Interface mutations in a minibinder against a bacterial methyltransferase type 11 domain-containing protein

A tryptophan carried on a loop is the most distinctive residue of this site on a bacterial methyltransferase type 11 domain-containing protein, the target of a 68-residue minibinder. All structures and outcomes here are computed, with each comparison settled by the score of a predicted interface and none by experiment.

Target sequence: MTGKLHWEQIYGTKAPDSVSWYAPHLVESLGYIEKTGAPKSAAILDVGGGESTLVDDLLNAGYDNVAVLDLSETALQVSKRRLGSRADGVRWLAADVLRHSFTPHSIDVWHDRAVFHFLTSSADRDAYVQQVLRTLKPGGHCIVGTFGPAGPERCSGLPVQRYDAGDLHGEFGGRFQLLEHSVSTHITPWGSEQQFVYCYCRLEH

Starting binder sequence: SAAEEIKKVFQQPAFDGPDEMRKYVSKELSKRFGVSEKEVLELAKSLNAKNPKFLKNFTKAFLKKFLN

Predicted complex (target, then binder):
């Protein structure tokens, strides 16, 4: 559970819209999820989606089988309060993605923005990929967004691993077909730029 | 350029809030430009950090106050 106390403090003391990674809408993420062609009943997991606005956009788009996983219960509570009664239709998982006992082959879409890049050891990255392989259905989609090569080297005082698309896809390996990749500029609340790289992949059948 | 150096200082860490950002940039810009850390911090505090134009406005004010 490395980093849980850190993230509990951050989400317990900072306004949700004041952190540098805040976006009022995750346009790239929603776009890729829609691009999967998955039905609205598809099982979607948002890894590290704590107080993220992606769940709001998914519900508005009609997706009705959404799970949000985060280390921080406090971050999940922020989203629950924001959604009100709509939160009852979402599965909220206060868990470590590396250690959680997922039901095998139960997820159609695995989404991660800005969580994978905190995994600076190869052992943790390998464990993460094994979780995806166990949990994602064959033919399911994996969408991962990290800081790009021009992005920050640290986030919230913690080191991150930056990736171009080839390196990011390379961490997942040949069982994942890279369907599309993109570079995106995120603008922080105070106007500075953070480069993101997205890989949109499909797990082999 | 000085403006590019200021931009780079804001880009290195991904900050978890405006207070962390202001403390970091005031220290770094004080070191890089040889100006008062306290005065840089006060300048950063005088501007709204939830304004997407903050970096542009701060950069303009910094150059005017300390480098002109």
């Amino acid at each position: 559970m490395t980093g849980k106390l850190h993230w509990e403090q951050i989400y317990g003391t900072k306004a949700p819209d004041s952190v540098s990674w805040y976006a009022p809408h995750l346009v790239e993420s929603l776009g890729y999820i829609e691009k999967t062609g998955a039905p609205k009943s598809a099982a979607i997991l948002d890894v590290g989606g704590g107080e993220s606005t992606l769940v709001d956009d998914l519900l508005n788009a009609g997706y009705d089988n959404v799970a949000v996983l985060d280390l921080s219960e406090t971050a999940l509570q922020v989203s629950k309060r924001r959604l009100g009664s709509r939160a009852d239709g979402v599965r909220w998982l206060a868990a470590d993605v590396l250690r959680h006992s997922f039901t095998p082959h139960s997820i159609d879409v695995w989404h991660d923005r800005a969580v994978f890049h905190f995994l600076t050891s190869s052992a943790d990255r390998d464990a993460y990929v094994q979780q995806v392989l166990r949990t994602l259905k064959p033919g399911g989609h994996c969408i991962v967004g990290t800081f790009g090569p021009a992005g920050p080297e640290r986030c919230s005082g913690l080191p991150v691993q930056r990736y171009d698309a080839g390196d990011l896809h390379g961490e997942f390996g040949g069982r994942f077909q890279l369907l599309e990749h993109s570079v995106s500029t995120h603008i922080t609340p105070w106007g500075s730029e953070q480069q993101f790289v997205y890989c949109y992949c499909r797990l082999e059948h | 350029s000085a403006a590019e150096e200021i931009k780079k200082v804001f880009q290195q860490p991904a900050f978890d809030g405006p207070d962390e950002m202001r403390k970091y940039v005031s220290k770094e810009l004080s070191k890089r430009f040889g100006v008062s850390e306290k005065e840089v911090l006060e300048l950063a505090k005088s501007l709204n950090a939830k304004n997407p134009k903050f970096l542009k406005n701060f950069t303009k004010a910094f150059l005017k106050k300390f480098l002109n």

In the starting model that tryptophan, target W190, is surrounded by binder F15, P18, M21 and F54, and its backbone hydrogen-bonds to that of binder L55. The loop after the binder's first helix also reaches target S20, R154 and S156, while binder K7, D16 and K50 form salt bridges with target E193, K14 and D17, respectively. Each round mutates the incumbent, the best design so far, and is compared with it.

Round 1 makes M21I in the binder's second helix, and the variant ranks far worse. Methionine rests against target W190, whereas the isoleucine variant cannot be placed on the target with confidence. A shorter, beta-branched side chain may fail to reach the indole ring as flexible methionine does. M21 stays.

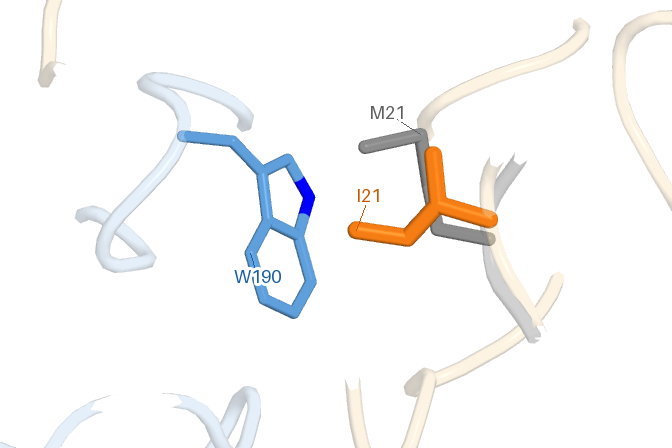
M21I beside target W190, with the old side chain in gray, the new one in orange and the target in blue. Throughout, dashed lines are the polar contacts of just the one model drawn; the discussion ignores those that don't recur across predictions.

Round 2 introduces A14L in the loop after the first helix, and predicted affinity decreases sharply. The alanine sits against target F147, P152 and C155, with backbone hydrogen bonds to target R154 and S156. Leucine yields no reliable complex, which suggests that this recess has room for little more than a methyl group. Alanine is retained.

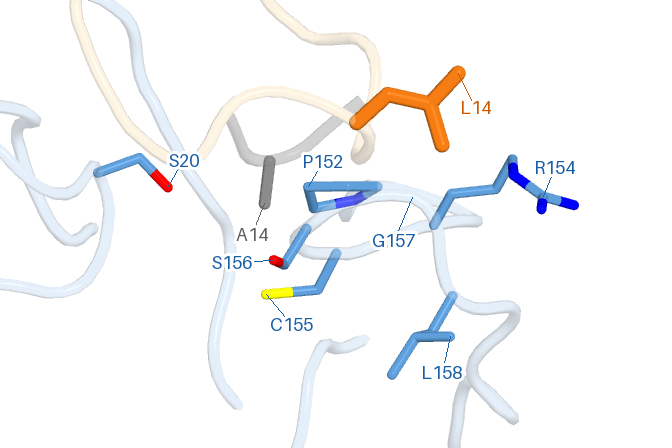
A14L laid onto the earlier design's pose, among target S20, P152, R154, C155 and S156.

Round 3 combines V9I and Q11E in the first helix, and the pair comes out ahead in the prediction. Neither residue at binder position 9 makes steady contact with the target. Q11 only grazes target P152 and E193, while E11 lies against E193, although this brings like charges together. Closer packing may outweigh the repulsion, or isoleucine may help within the binder, but the contributions cannot be separated. Both mutations enter the incumbent.

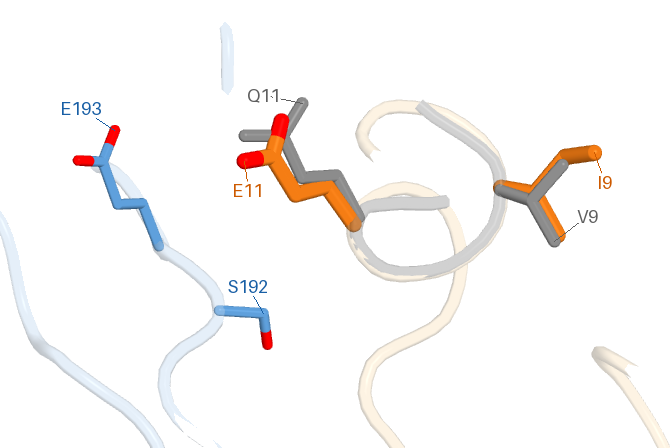
Q11E and V9I, shown with target S192 and E193.

Round 4 pairs two loop mutations, F15M and P52Y, and is far inferior by the score. In the incumbent, F15 leans on target W190 and hydrogen-bonds through its backbone to target S20, while P52 skims target P189, W190 and G191. The variant has no dependable binding geometry. Losing an aromatic partner for the tryptophan and replacing a rigid proline are both plausible causes, and neither mutation is kept.

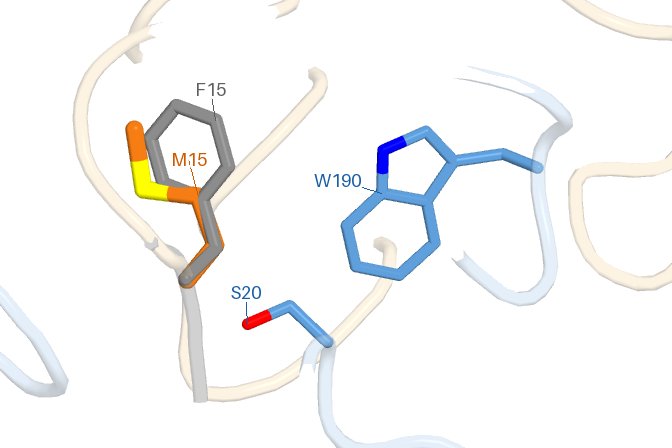
F15M, shown with target S20 and W190.

Round 5 places Q12K at the end of the first helix, and the variant is predicted to bind more tightly. The backbone hydrogen bond to target E153 persists, and lysine now also lies along that residue. Binder E11 gains contact with target S192 as well. A positive side chain suits an acidic neighbor, but no salt bridge appears, so a snugger fit is the more direct inference. K12 is carried forward.

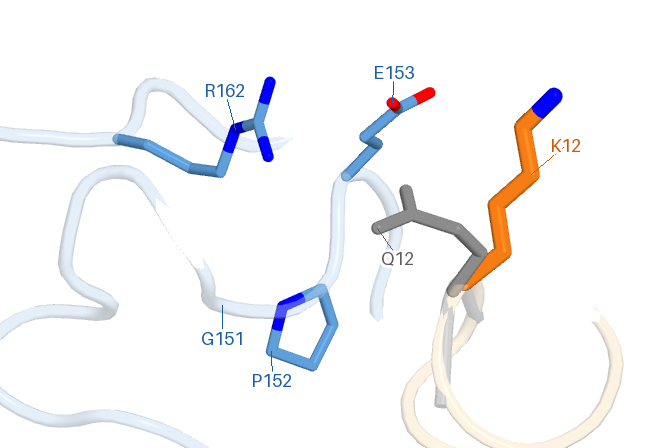
Q12K near target G151, P152, E153 and R162.

Round 6 tries A14M, which falls far behind in the prediction. Methionine keeps the alanine's contacts and backbone hydrogen bonds and extends to target S20, W21 and Q194. Elsewhere, the salt bridge to target K14 passes from binder D16 to binder E20, binder K50 gains contact with target S18, and binder E11 leaves target S192. Taken with A14L, this suggests that extra bulk strains the fit even when it adds contacts. The incumbent is unchanged.

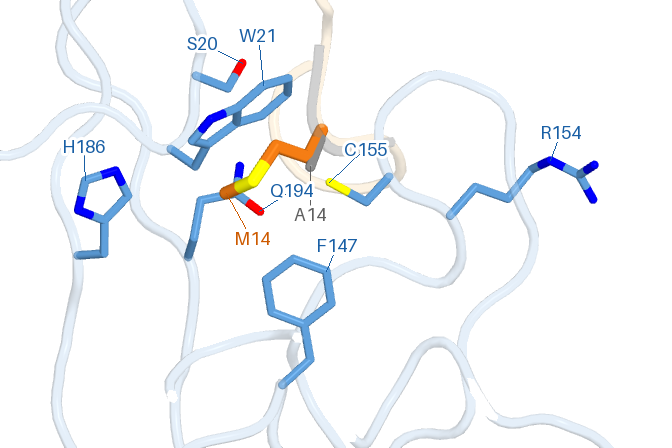
A14M among target S20, W21, F147, R154, C155 and Q194.

Round 7 puts A49L in the loop before the fourth helix, and the result is predicted to bind much more weakly. Alanine makes only glancing contact with target P189 and W190, and the leucine variant's placement is uncertain. So light a contact does little to explain so large a loss. A49 remains.

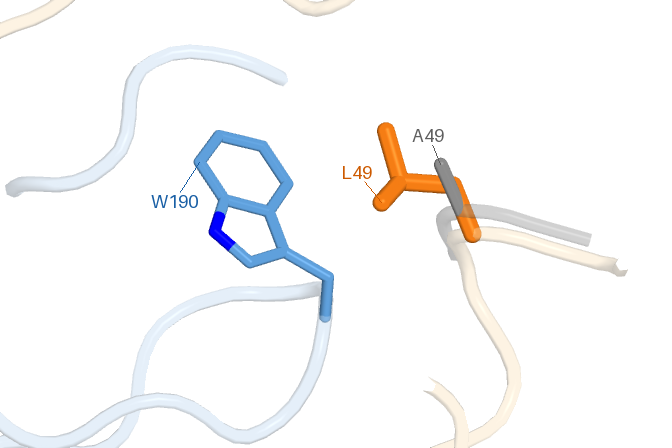
A49L laid onto the earlier design's pose, next to target W190.

Round 8 tests A49K at the same position, and it too ranks far worse. The alanine's faint contact with target P189 and W190 again gives way to a complex that cannot be modelled confidently. Since hydrophobic and charged replacements both fare poorly, the local shape of the binder loop may depend on alanine, which is kept.

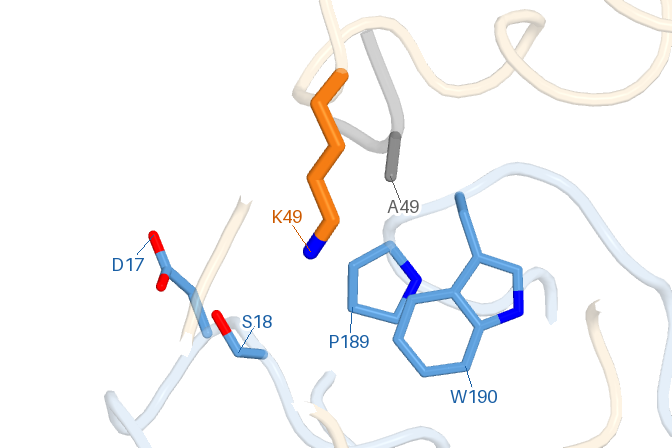
A49K near target D17, S18, P189 and W190.

Round 9 makes P13E just after the first helix, and predicted affinity increases. Proline only brushes target P152 and R154, whereas glutamate settles against R154 and forms a salt bridge with it. Binder E20 also gains a salt bridge to target K14. The benefit could come from charge pairing, from closer packing or from releasing proline's constraint on the backbone. E13 joins the incumbent.

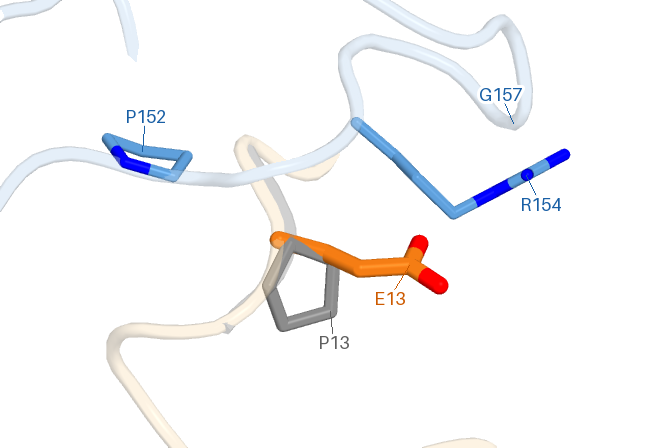
P13E beside target P152, R154 and G157.

Round 10 introduces P52Q, and the variant ranks about level with the incumbent. In place of proline's light contact with target P189 to G191, glutamine meets target I187 and P189, hydrogen-bonds to the backbone of target T188, and pairs its own backbone with that of P189. These additions bring no net gain, perhaps because the loop loses rigidity. P52 stays.

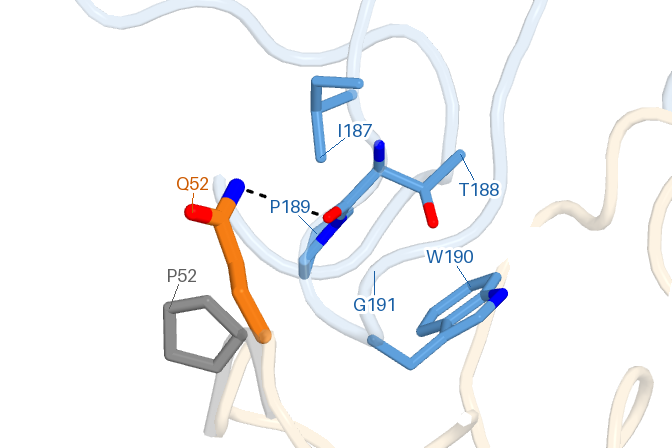
P52Q alongside target I187, T188, P189, W190 and G191.

Round 11 joins E13Y in the loop with P18F in the second helix, and the pair comes out far behind in the prediction. Tyrosine stays against target R154 without the salt bridge, and phenylalanine touches target S18 and W190 as proline does. Binder D16 gains a backbone hydrogen bond to target K14, while binder E11 loses target S192. Crowding beside the tryptophan is one possible cause, but neither mutation is tested alone. Both are dropped.

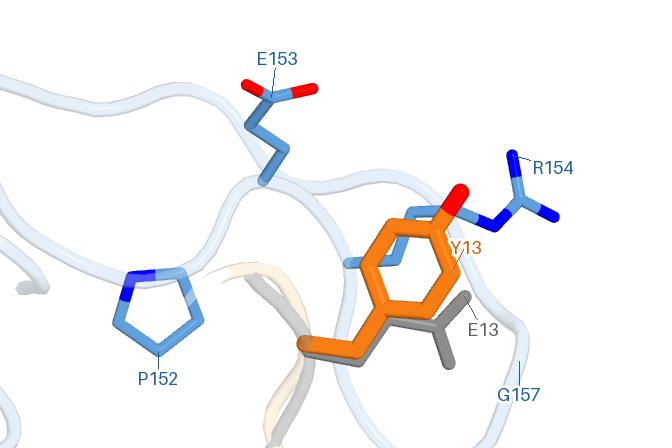
E13Y near target P152, E153, R154 and G157.

Round 12 shortens the acidic side chain with E13D, leaving predicted affinity essentially unchanged. Aspartate preserves the contact and salt bridge with target R154 and adds hydrogen bonds to the backbone of target S156 and G157, while binder E11 again parts from target S192. Either acid appears to suit this position, and the incumbent keeps E13.

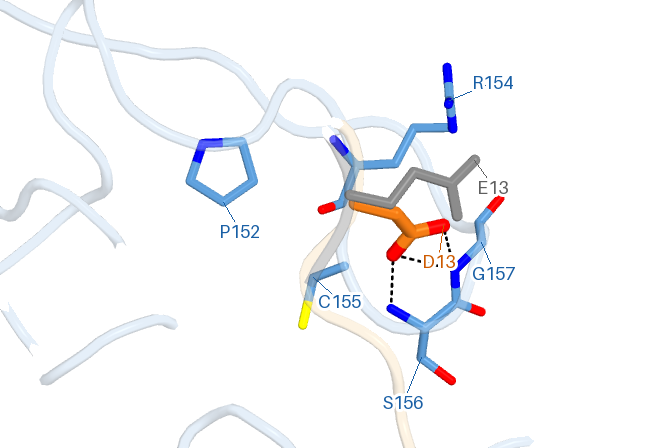
E13D with target P152, R154, C155, S156 and G157.

Round 13 makes N51V in the loop before the fourth helix, and the variant is inferior by the score. Asparagine lies at the fringe of target P189 and W190, and valine is similarly peripheral, with an added faint contact to target G191. The contacts do not explain the decline, though asparagine can adopt turn conformations that valine disfavors. N51 is retained.

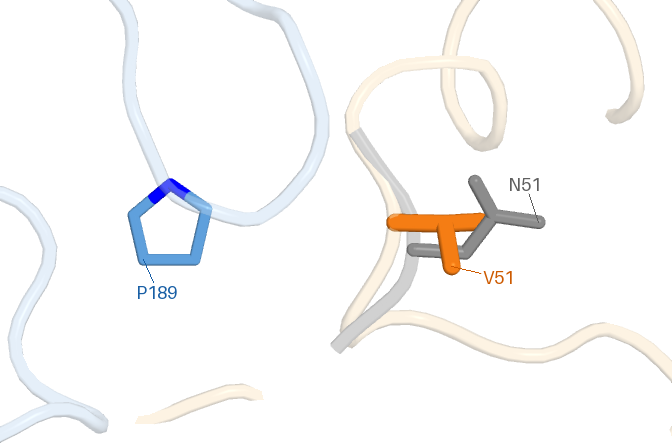
N51V next to target P189.

Round 14 tries A49F, which is predicted to bind more weakly. Like alanine, phenylalanine only skims target P189 and W190, now also grazing target S18, but binder P18 loses its contact with W190. The ring may disturb the arrangement around the tryptophan. The penalty is milder than with leucine or lysine, so size alone does not account for the preference for alanine. The incumbent stands.

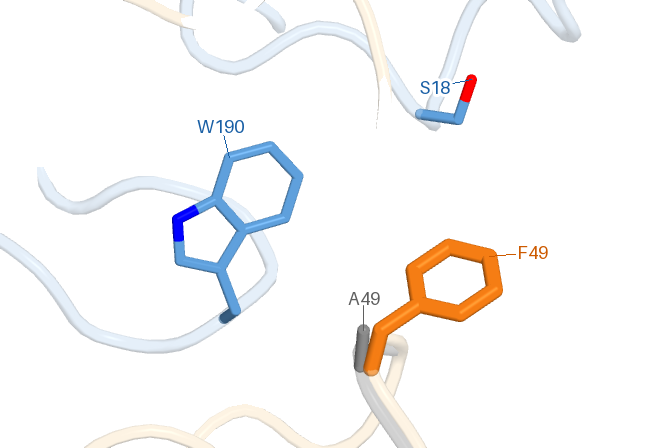
A49F beside target S18 and W190.

Round 15 combines E11R with the reversion K12Q, and the score is about the same. E11 lies against target S192 and E193 and hydrogen-bonds to the E193 backbone, whereas arginine only brushes target A150, G151, P152 and E193. Q12 keeps the backbone bond to target E153 but loses lysine's packing, and the salt bridge from binder K7 to target E193 disappears. Relief of charge repulsion might offset these losses, although the two mutations cannot be judged separately. E11 and K12 remain.

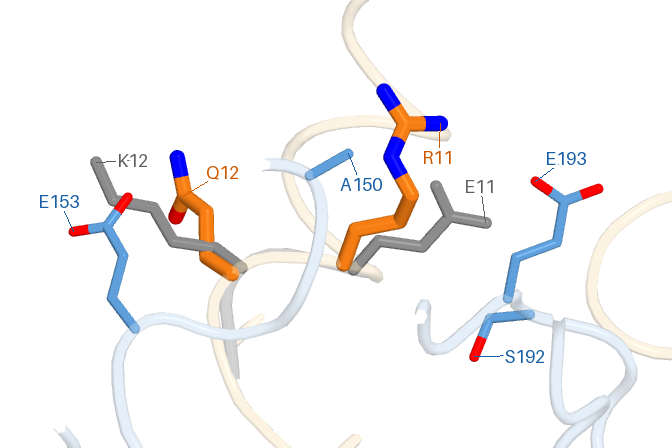
E11R and K12Q with target A150, E153, S192 and E193.

Round 16 introduces E13L, and the prediction is close to a tie. Leucine maintains contact with target R154 but cannot form the salt bridge. This suggests that the gain from P13E owes more to packing or to the removal of proline than to charge. Leucine is not adopted.

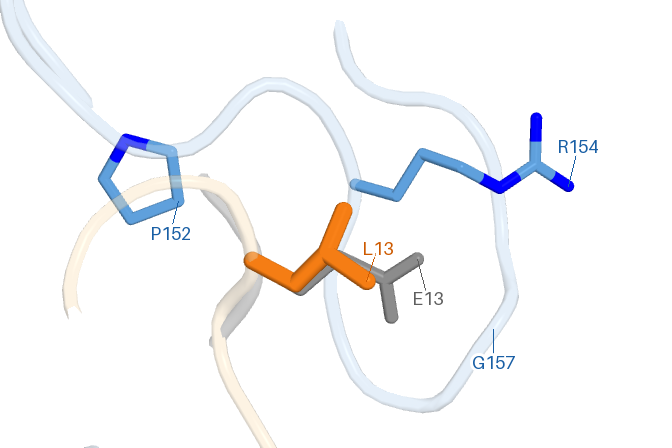
E13L beside target P152, R154 and G157.

Round 17 makes E11S, and predicted affinity holds roughly steady. Serine keeps the hydrogen bond to the backbone of target E193, shedding both the packing against S192 and E193 and the like-charge approach, changes that may cancel. Binder E13 also loses its salt bridge to target R154, another hint that this pairing is dispensable. The incumbent keeps E11.

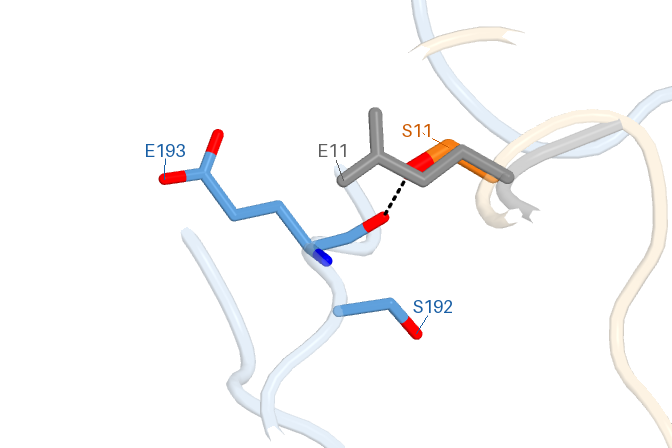
E11S next to target S192 and E193.

The best design overall is the incumbent established in round 9. It carries V9I, Q11E, Q12K and P13E and ranks far better than the starting binder.

Final binder sequence: SAAEEIKKIFEKEAFDGPDEMRKYVSKELSKRFGVSEKEVLELAKSLNAKNPKFLKNFTKAFLKKFLN

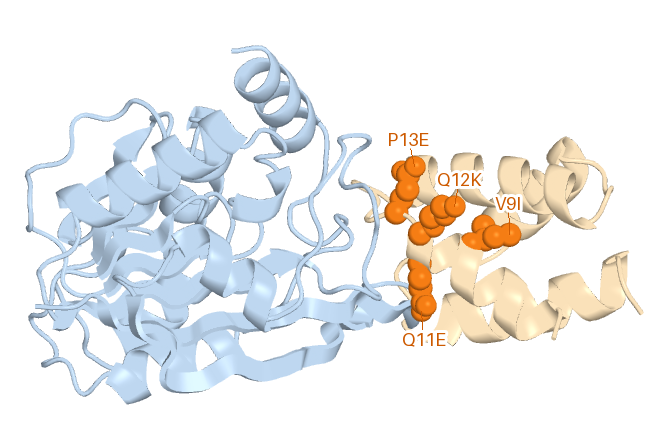
The whole final complex, with the target in pale blue, the binder in pale orange and the side chains that differ from the start as orange spheres.

The predictions favor a binder that wraps target W190 in hydrophobic side chains, here F15, P18, M21 and F54, and holds its backbone through L55. Methionine is strongly preferred to isoleucine at binder position 21, while the case for an aromatic at 15 and proline at 18 rests on contacts and paired mutations. The other apparent anchor is binder A14, small enough to fit against target F147, P152 and C155 while its backbone bonds to R154 and S156. Around these, binder D16 hydrogen-bonds to target S156, and binder K7 and E20 pair with target E193 and K14, though none of the three is mutated directly.

The predicted gains arise where the first helix runs into its loop. Binder position 12 favors lysine against target E153, position 13 accepts glutamate, aspartate or leucine against target R154 in preference to proline, and position 11 does about as well with serine as with glutamate. The predictions disfavor larger residues at binder position 14, leucine, lysine or phenylalanine in place of A49, and valine in place of N51. They also caution against judging a mutation by its contacts alone, since added contacts can bring no benefit and a residue that scarcely reaches the target can be costly to replace.